# Designing a minibinder against an archaeal nucleotidyl transferase domain protein

The target is a polymerase nucleotidyl transferase domain-containing protein from Archaea.

Target sequence: MMFWKKWKRLTKQEKAAIKVLSQIKKIVLKKIPKEKIVSIYAGGSFPRREMTPDSDVDLWVITTDVKAQKMITKLIKEIHKKFKPKSGLSGYALWELKTGKHSKQITKKRTGPRRFIKYMPNYHLIYGKKLRQEDFKMRSDLTDLKTMIKVFQTMFLPWLKNKQINFQAILKQTFWLADLEFKVRGLHPAHSWKALCKIAPKKHIVHAAMELRKKKSINKHTQEEYIKKLKKYLAALHKEFGR

Starting binder: MTPEEKEFKKLINQTVDRFIDLQEAIDKLKKNPEVAKQAQDMYEMLEQIVNQAKDIATNGKPDAQERKDTLTILSLAVDKAQKFIDKVKKDHLN

Here is the predicted structure of the unmutated complex.
Amino acid sequence: MMFWKKWKRLTKQEKAAIKVLSQIKKIVLKKIPKEKIVSIYAGGSFPRREMTPDSDVDLWVITTDVKAQKMITKLIKEIHKKFKPKSGLSGYALWELKTGKHSKQITKKRTGPRRFIKYMPNYHLIYGKKLRQEDFKMRSDLTDLKTMIKVFQTMFLPWLKNKQINFQAILKQTFWLADLEFKVRGLHPAHSWKALCKIAPKKHIVHAAMELRKKKSINKHTQEEYIKKLKKYLAALHKEFGR
Amino acid sequence: MTPEEKEFKKLINQTVDRFIDLQEAIDKLKKNPEVAKQAQDMYEMLEQIVNQAKDIATNGKPDAQERKDTLTILSLAVDKAQKFIDKVKKDHLN
């Protein structure tokens, strides 16, 4: 059952997108053995009713194996330019979703399989089996947090010291690190400075980061004081979660 | 989508292409027990940086400074990974 069936007041662009989606579905089902197709999902601005004049019709085809996925890669080269609106046709072999790993034998320009699984509840099934997010391995938020601590210690802080990145980049990276910490603790704030600061303890570094990001320039002493706080925060995270 | 946003996504995709080649090289290094842990750490750190950059490009609303910073971080990470690969090959192939 198609997600646009109950839509009112279809725009000209939405009508074209429905036609493009239907035609691509027929092409995929004709060119790929049906037993090799697990699911076809639609996503992006079209199903959200947020298309702009240059929006694409985005489809992901989930196949049983890498060989079938290679056929999808060949099809996108023919389809991308053929339709108006343009089609984004991509996908994954089921193995890639189950392991979270890229197959090197498929196009390099895909999002990662774990990212597809993460956002899968926002996508719309248009053919085949409805996949359940819980059936797939996901890299845990805890593993991601541990990895980001290493990224700060071995990359971001040295790059800042060597003036290879600016201080504003560190402030923004602190935002993402705090967001990840809160996810590990079972919290799910909206992705905004205000939302993170609302749930953060009073002394949490994210308050200092939000204050400093508002400034056009920040003197060296203030930057150094913030970096001391950041190193202390990283050490506390490592002590609690790094094992 | 503005021309600046289109250019940002284009540059992200180009750098991601290079990252995938680097992943292949790093995966081969994991087979050497002497560097397997270091290679795994490099792979995980790169994957996080790339995934963050792609998330910003797809789901974020980055301003001009955030787009510039994201591209800079991604470029530096790719460079660090290449240097790691080159050093390991020099130390363990001679």

All structures and binding effects here are model predictions, not experimental findings.

## Design 1: Ile73 to Val

Replacing the binder's Ile73 with Val, in helix 3, leaves predicted binding unchanged. Both side chains rest against the target's Phe156, so the extra carbon of isoleucine appears dispensable. New contacts elsewhere, including binder Phe19 against target His102, bring no net benefit, and the starting design remains the parent.

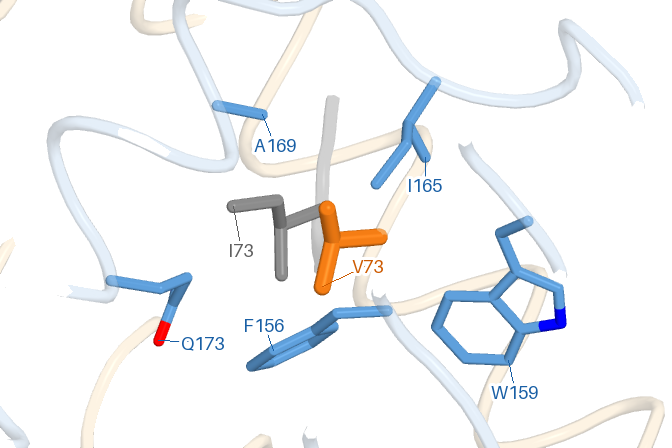
Ile73 to Val near target Phe156, Trp159 and Gln173, with the old side chain gray, the new one orange and target residues blue. The close-ups each come from a single predicted structure, whose polar contacts are dashed; the text follows the consensus of the predictions, so the two can differ.

## Design 2: Asn59 to Gly

Asn59 to Gly, in binder helix 2, is predicted to be harmless. Asparagine only grazes the target's Arg115, and glycine makes no lasting contact, so there is probably little to lose here. The parent keeps Asn59.

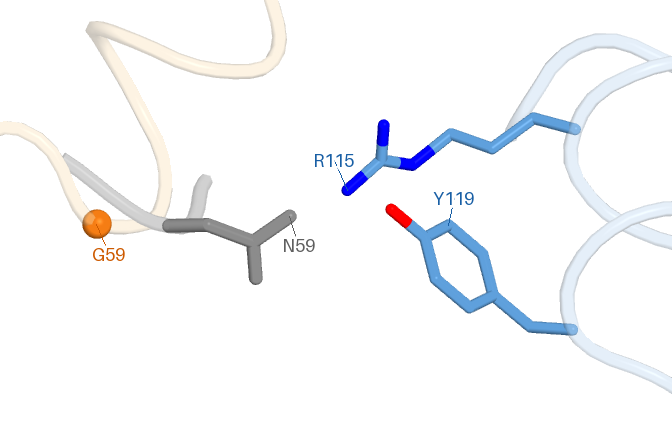
Asn59 to Gly beside target Arg115 and Tyr119.

## Design 3: Ile20 to Tyr

The predicted effect of Ile20 to Tyr, in binder helix 1, is neutral. Isoleucine lies against Lys104 and Lys108 in a long target loop. Tyrosine instead meets His102 and hydrogen bonds to the backbone of Gly112 in that loop. This looks like an even trade, and Ile20 stays.

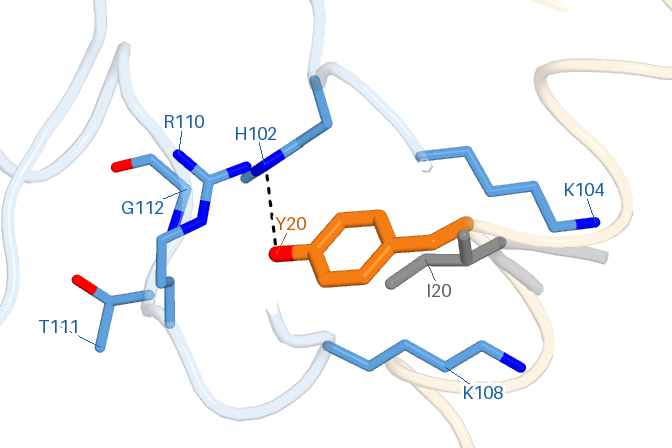
Ile20 to Tyr with target His102, Lys104, Lys108 and Gly112.

## Design 4: Ile49 to Glu

With Ile49 to Glu, in binder helix 2, predicted binding is sharply reduced. Isoleucine sits against the target's Val151, while the variant cannot be placed reliably on the target. The likely cause is a carboxylate forced into a nonpolar patch, where it would shed water without gaining a charged partner. The replacement is dropped.

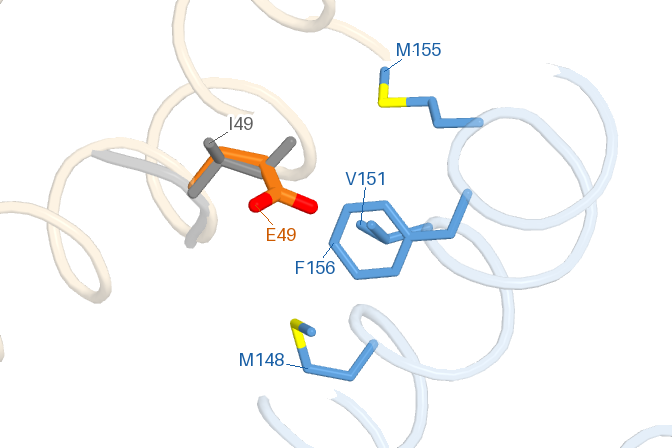
Ile49 to Glu, overlaid on the parent's pose, with target Met148, Val151, Met155 and Phe156.

## Design 5: Lys54 to Arg

Lys54 to Arg, in binder helix 2, performs about as well as the parent in silico. Lysine skims the target loop from Arg110 to Gly112, and arginine adds only a glancing approach to His102. The charge is conserved and neither side chain engages firmly, which may explain the indifference. Lys54 is retained.

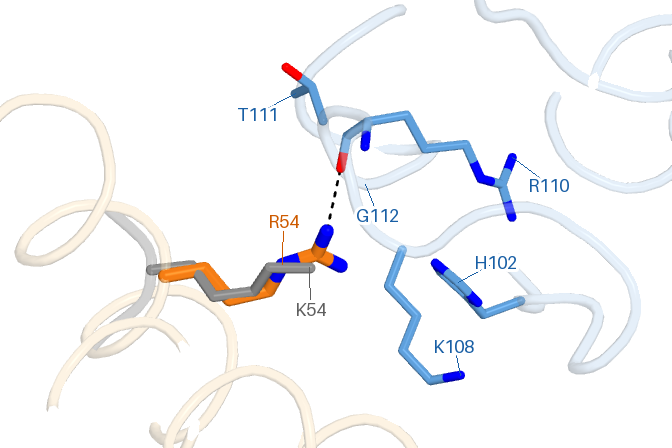
Lys54 to Arg alongside target His102, Arg110, Thr111 and Gly112.

## Design 6: Leu76 to Thr

Leu76 to Thr, in binder helix 3, is computed to be strongly unfavorable. Leucine packs against the target's Trp159 and Gln164, and with threonine no dependable binding arrangement emerges. Threonine is shorter, more polar and less comfortable in a helix, so it probably cannot cover the tryptophan ring as leucine does. The parent stands.

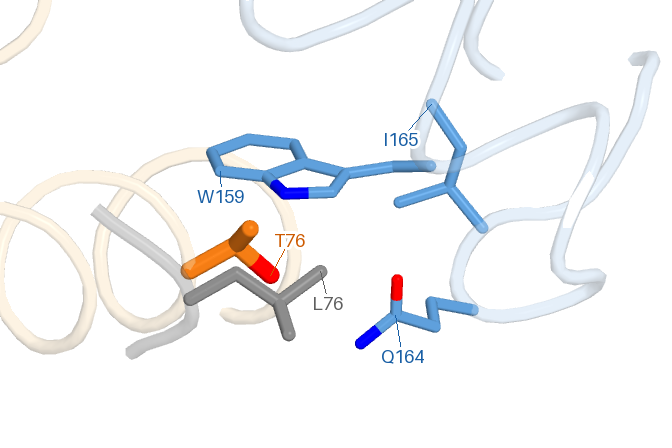
Leu76 to Thr, overlaid on the parent's pose, near target Trp159, Gln164 and Ile165.

## Design 7: Ile49 to Phe

Predicted binding is unchanged by Ile49 to Phe in the binder. The ring keeps the contact with target Val151 and extends to Met155 and Phe156. Elsewhere, binder Glu66 gains a salt bridge to target Arg213, while binder Glu47 and Asp55 lose theirs to Arg139 and Arg115. Set beside the glutamate result, this suggests that the site accepts extra bulk if it is nonpolar. Ile49 remains.

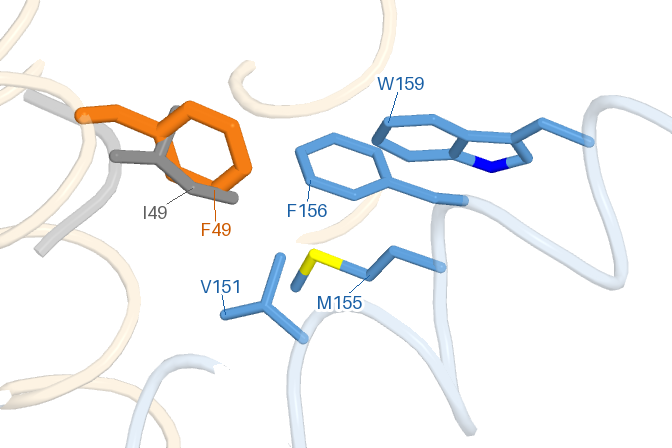
Ile49 to Phe among target Val151, Met155, Phe156 and Trp159.

## Design 8: Thr58 to Tyr

Thr58 to Tyr, in binder helix 2, outperforms the parent in silico. Neither residue holds a steady contact with the target, so direct contacts do not explain the gain. Elsewhere, binder Phe19, Met45 and Ile56 pick up packing against target His102, Thr147 and Trp176, respectively. The binder may settle differently, although the Phe19 and Met45 contacts have also appeared in neutral designs. This becomes the new parent.

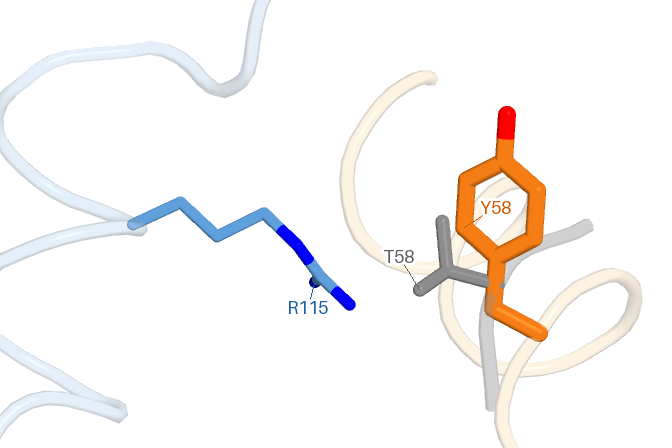
Thr58 to Tyr near target Arg115.

## Design 9: Gln23 to Leu

Gln23 to Leu, in binder helix 1, is predicted to be harmful. Glutamine lies against the target's Lys101 and His102 and hydrogen bonds to the His102 backbone. Leucine, lacking the amide, holds none of these contacts, and binder Phe19 also leaves His102. The hydrogen bond probably helps fasten helix 1 to this loop, and Gln23 is kept.

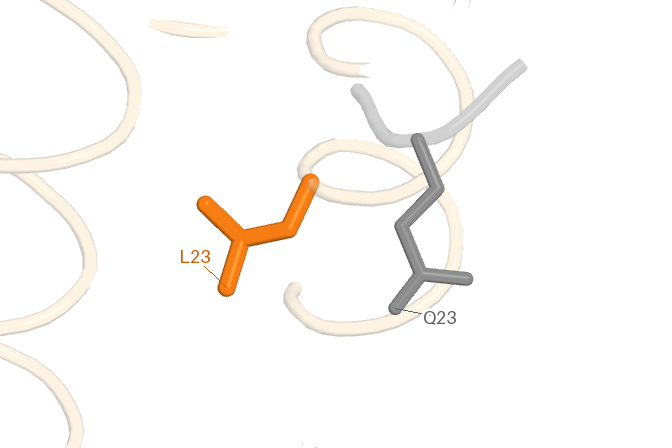
Gln23 to Leu, with the parent overlaid on the variant's pose and no target residue near enough to draw.

## Design 10: Ala77 to Leu

For Ala77 to Leu, in binder helix 3, the predicted effect is negative. Alanine just brushes the target's Trp159, whereas leucine packs against Met155, and binder Ile49 gains contact with target Met148. Added nonpolar contact would ordinarily help, so the contacts leave this result unexplained, though crowding is possible. The parent keeps alanine.

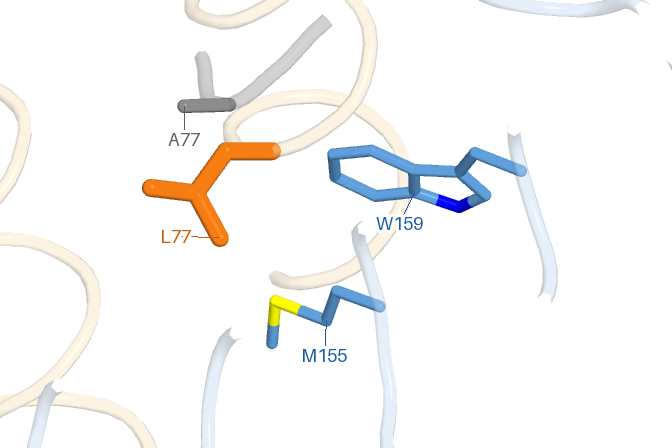
Ala77 to Leu beside target Met155 and Trp159.

## Design 11: Met45 to Thr

Met45 to Thr, in binder helix 2, underperforms in silico. The long, flexible methionine spreads along a target helix, touching Thr147, Lys150, Val151 and Met155. Threonine reaches only Val151 and Met155, and binder Ile49 loses its hold on Val151. A short polar residue seems to leave this patch poorly covered, so Met45 stays.

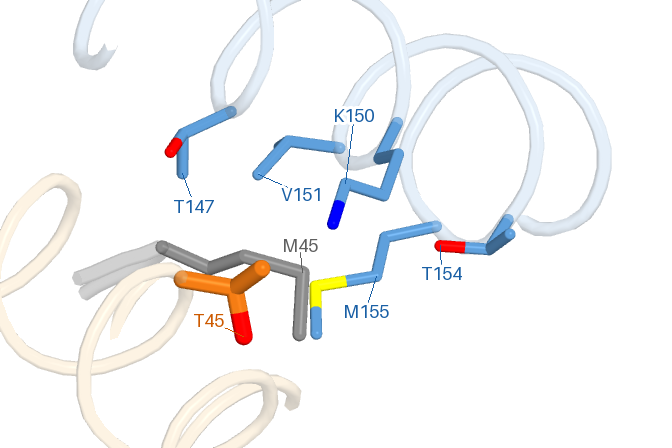
Met45 to Thr facing target Thr147, Lys150, Val151 and Met155.

## Design 12: Gln48 to Phe

Predicted binding is improved by Gln48 to Phe, in binder helix 2. Both residues contact the target's Asp144, Thr147 and Met148, but a broad nonpolar ring plausibly suits the methionine and the threonine methyl better than an amide does. Binder Glu44 also gains a backbone hydrogen bond with target Arg139, while binder Gln52 stops packing against Trp176. Phe48 joins Tyr58 in the new parent.

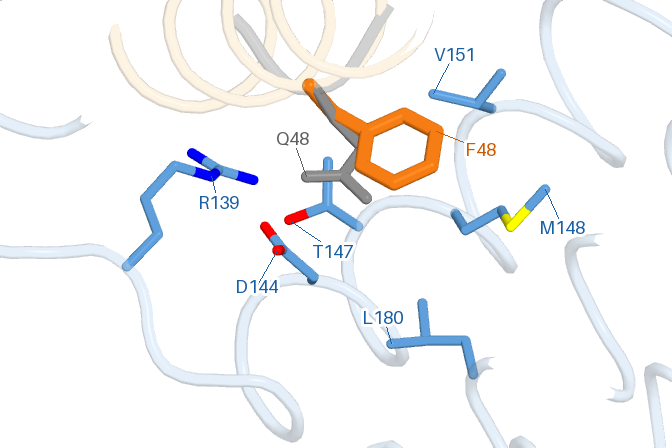
Gln48 to Phe with target Arg139, Asp144, Thr147 and Met148.

## Design 13: Gln65 to Ser

Gln65 to Ser, in binder helix 3, has no appreciable predicted effect. Glutamine only just reaches the target's Asn166, and serine has no persistent partner. Binder Asp69 also loses its hydrogen bond to Asn166, suggesting that this polar contact contributes little. The replacement is not carried forward.

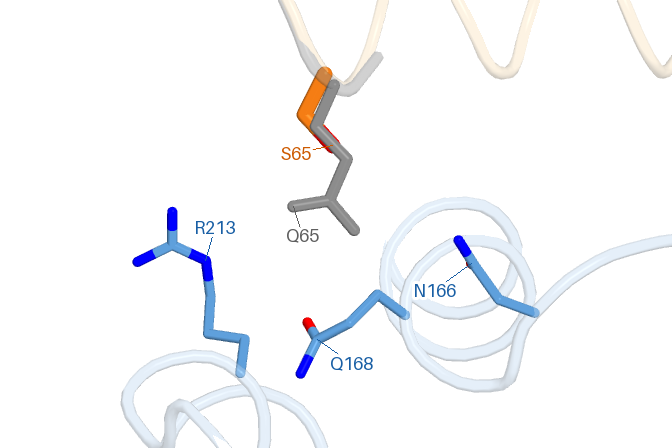
Gln65 to Ser near target Asn166, Gln168 and Arg213.

## Design 14: Ile49 to Val

The binder's Ile49 to Val replacement is computed to be neutral. Valine still packs against target Val151. In helix 1, binder Asn13 and Asp17 release target Lys108, and Asp17 pairs with Lys109 instead. With Val and Phe tolerated and Glu heavily penalized, position 49 appears to need nonpolar character more than a particular size. The parent retains isoleucine.

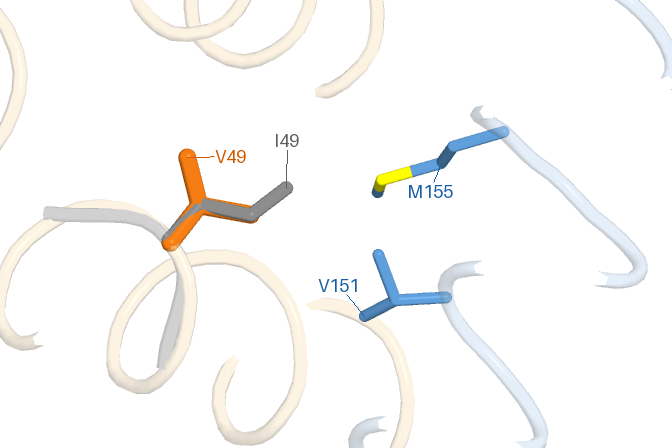
Ile49 to Val next to target Val151 and Met155.

## Design 15: Glu44 to Lys

Glu44 to Lys, in binder helix 2, reduces predicted binding. Glutamate forms salt bridges with the target's Arg114 and Arg139, along with the backbone hydrogen bond to Arg139. Lysine makes only fleeting contact with Arg139 and Thr147, and binder Asp17 loses its packing against target Lys108. Reversing the charge presumably turns attraction to the arginines into repulsion, and Glu44 is kept.

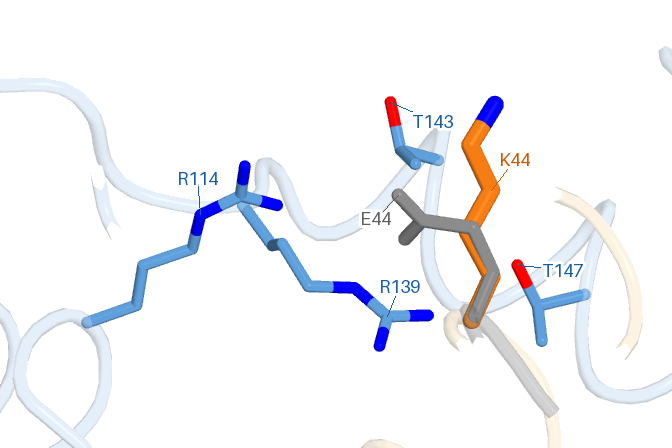
Glu44 to Lys with target Arg114, Arg139 and Thr147.

## The final design

The best design overall is design 12, which carries Thr58 to Tyr and Gln48 to Phe. It far outperforms the starting binder in silico, and its interface is predicted with confidence.

Final binder: MTPEEKEFKKLINQTVDRFIDLQEAIDKLKKNPEVAKQAQDMYEMLEFIVNQAKDIAYNGKPDAQERKDTLTILSLAVDKAQKFIDKVKKDHLN

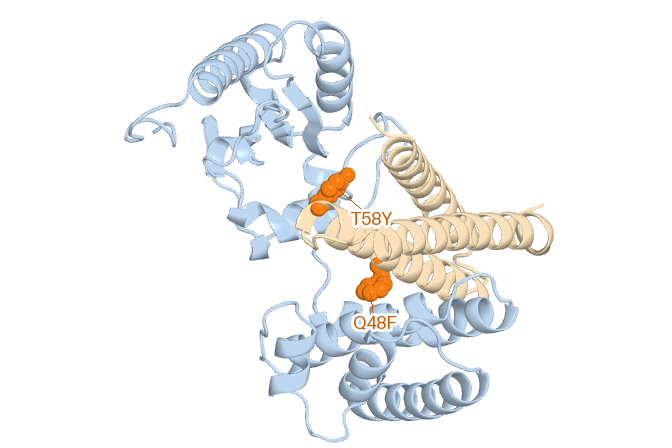
The final complex, with the target pale blue, the binder pale orange and the side chains changed from the start as orange spheres.

## What this target wants from a binder

The predictions favor a nonpolar center laid along the target helix from Thr147 to Trp159. On the binder, that means a long side chain such as Met at 45, Phe over Gln at 48, a hydrophobic residue at 49 and Leu at 76. Position 73 accepts Ile or Val against target Phe156.

Around this center, the models favor acidic binder residues facing the target's basic ones, most clearly Glu44 against Arg114 and Arg139. Binder Asp41, Glu47, Asp55 and Glu66 also form salt bridges, though none is tested by replacement. In helix 1, Gln23 appears to supply a useful hydrogen bond to the target's His102 backbone. Tyr58 is favored for reasons that remain unclear, while binder positions 20, 54, 59 and 65 tolerate the replacements tried.

The predictions argue most strongly against Glu at 49 and Thr at 76, and also against Thr at 45, Lys at 44, and Leu at 23 or 77. New contacts alone do not ensure better predicted binding, as Phe49 and Leu77 show.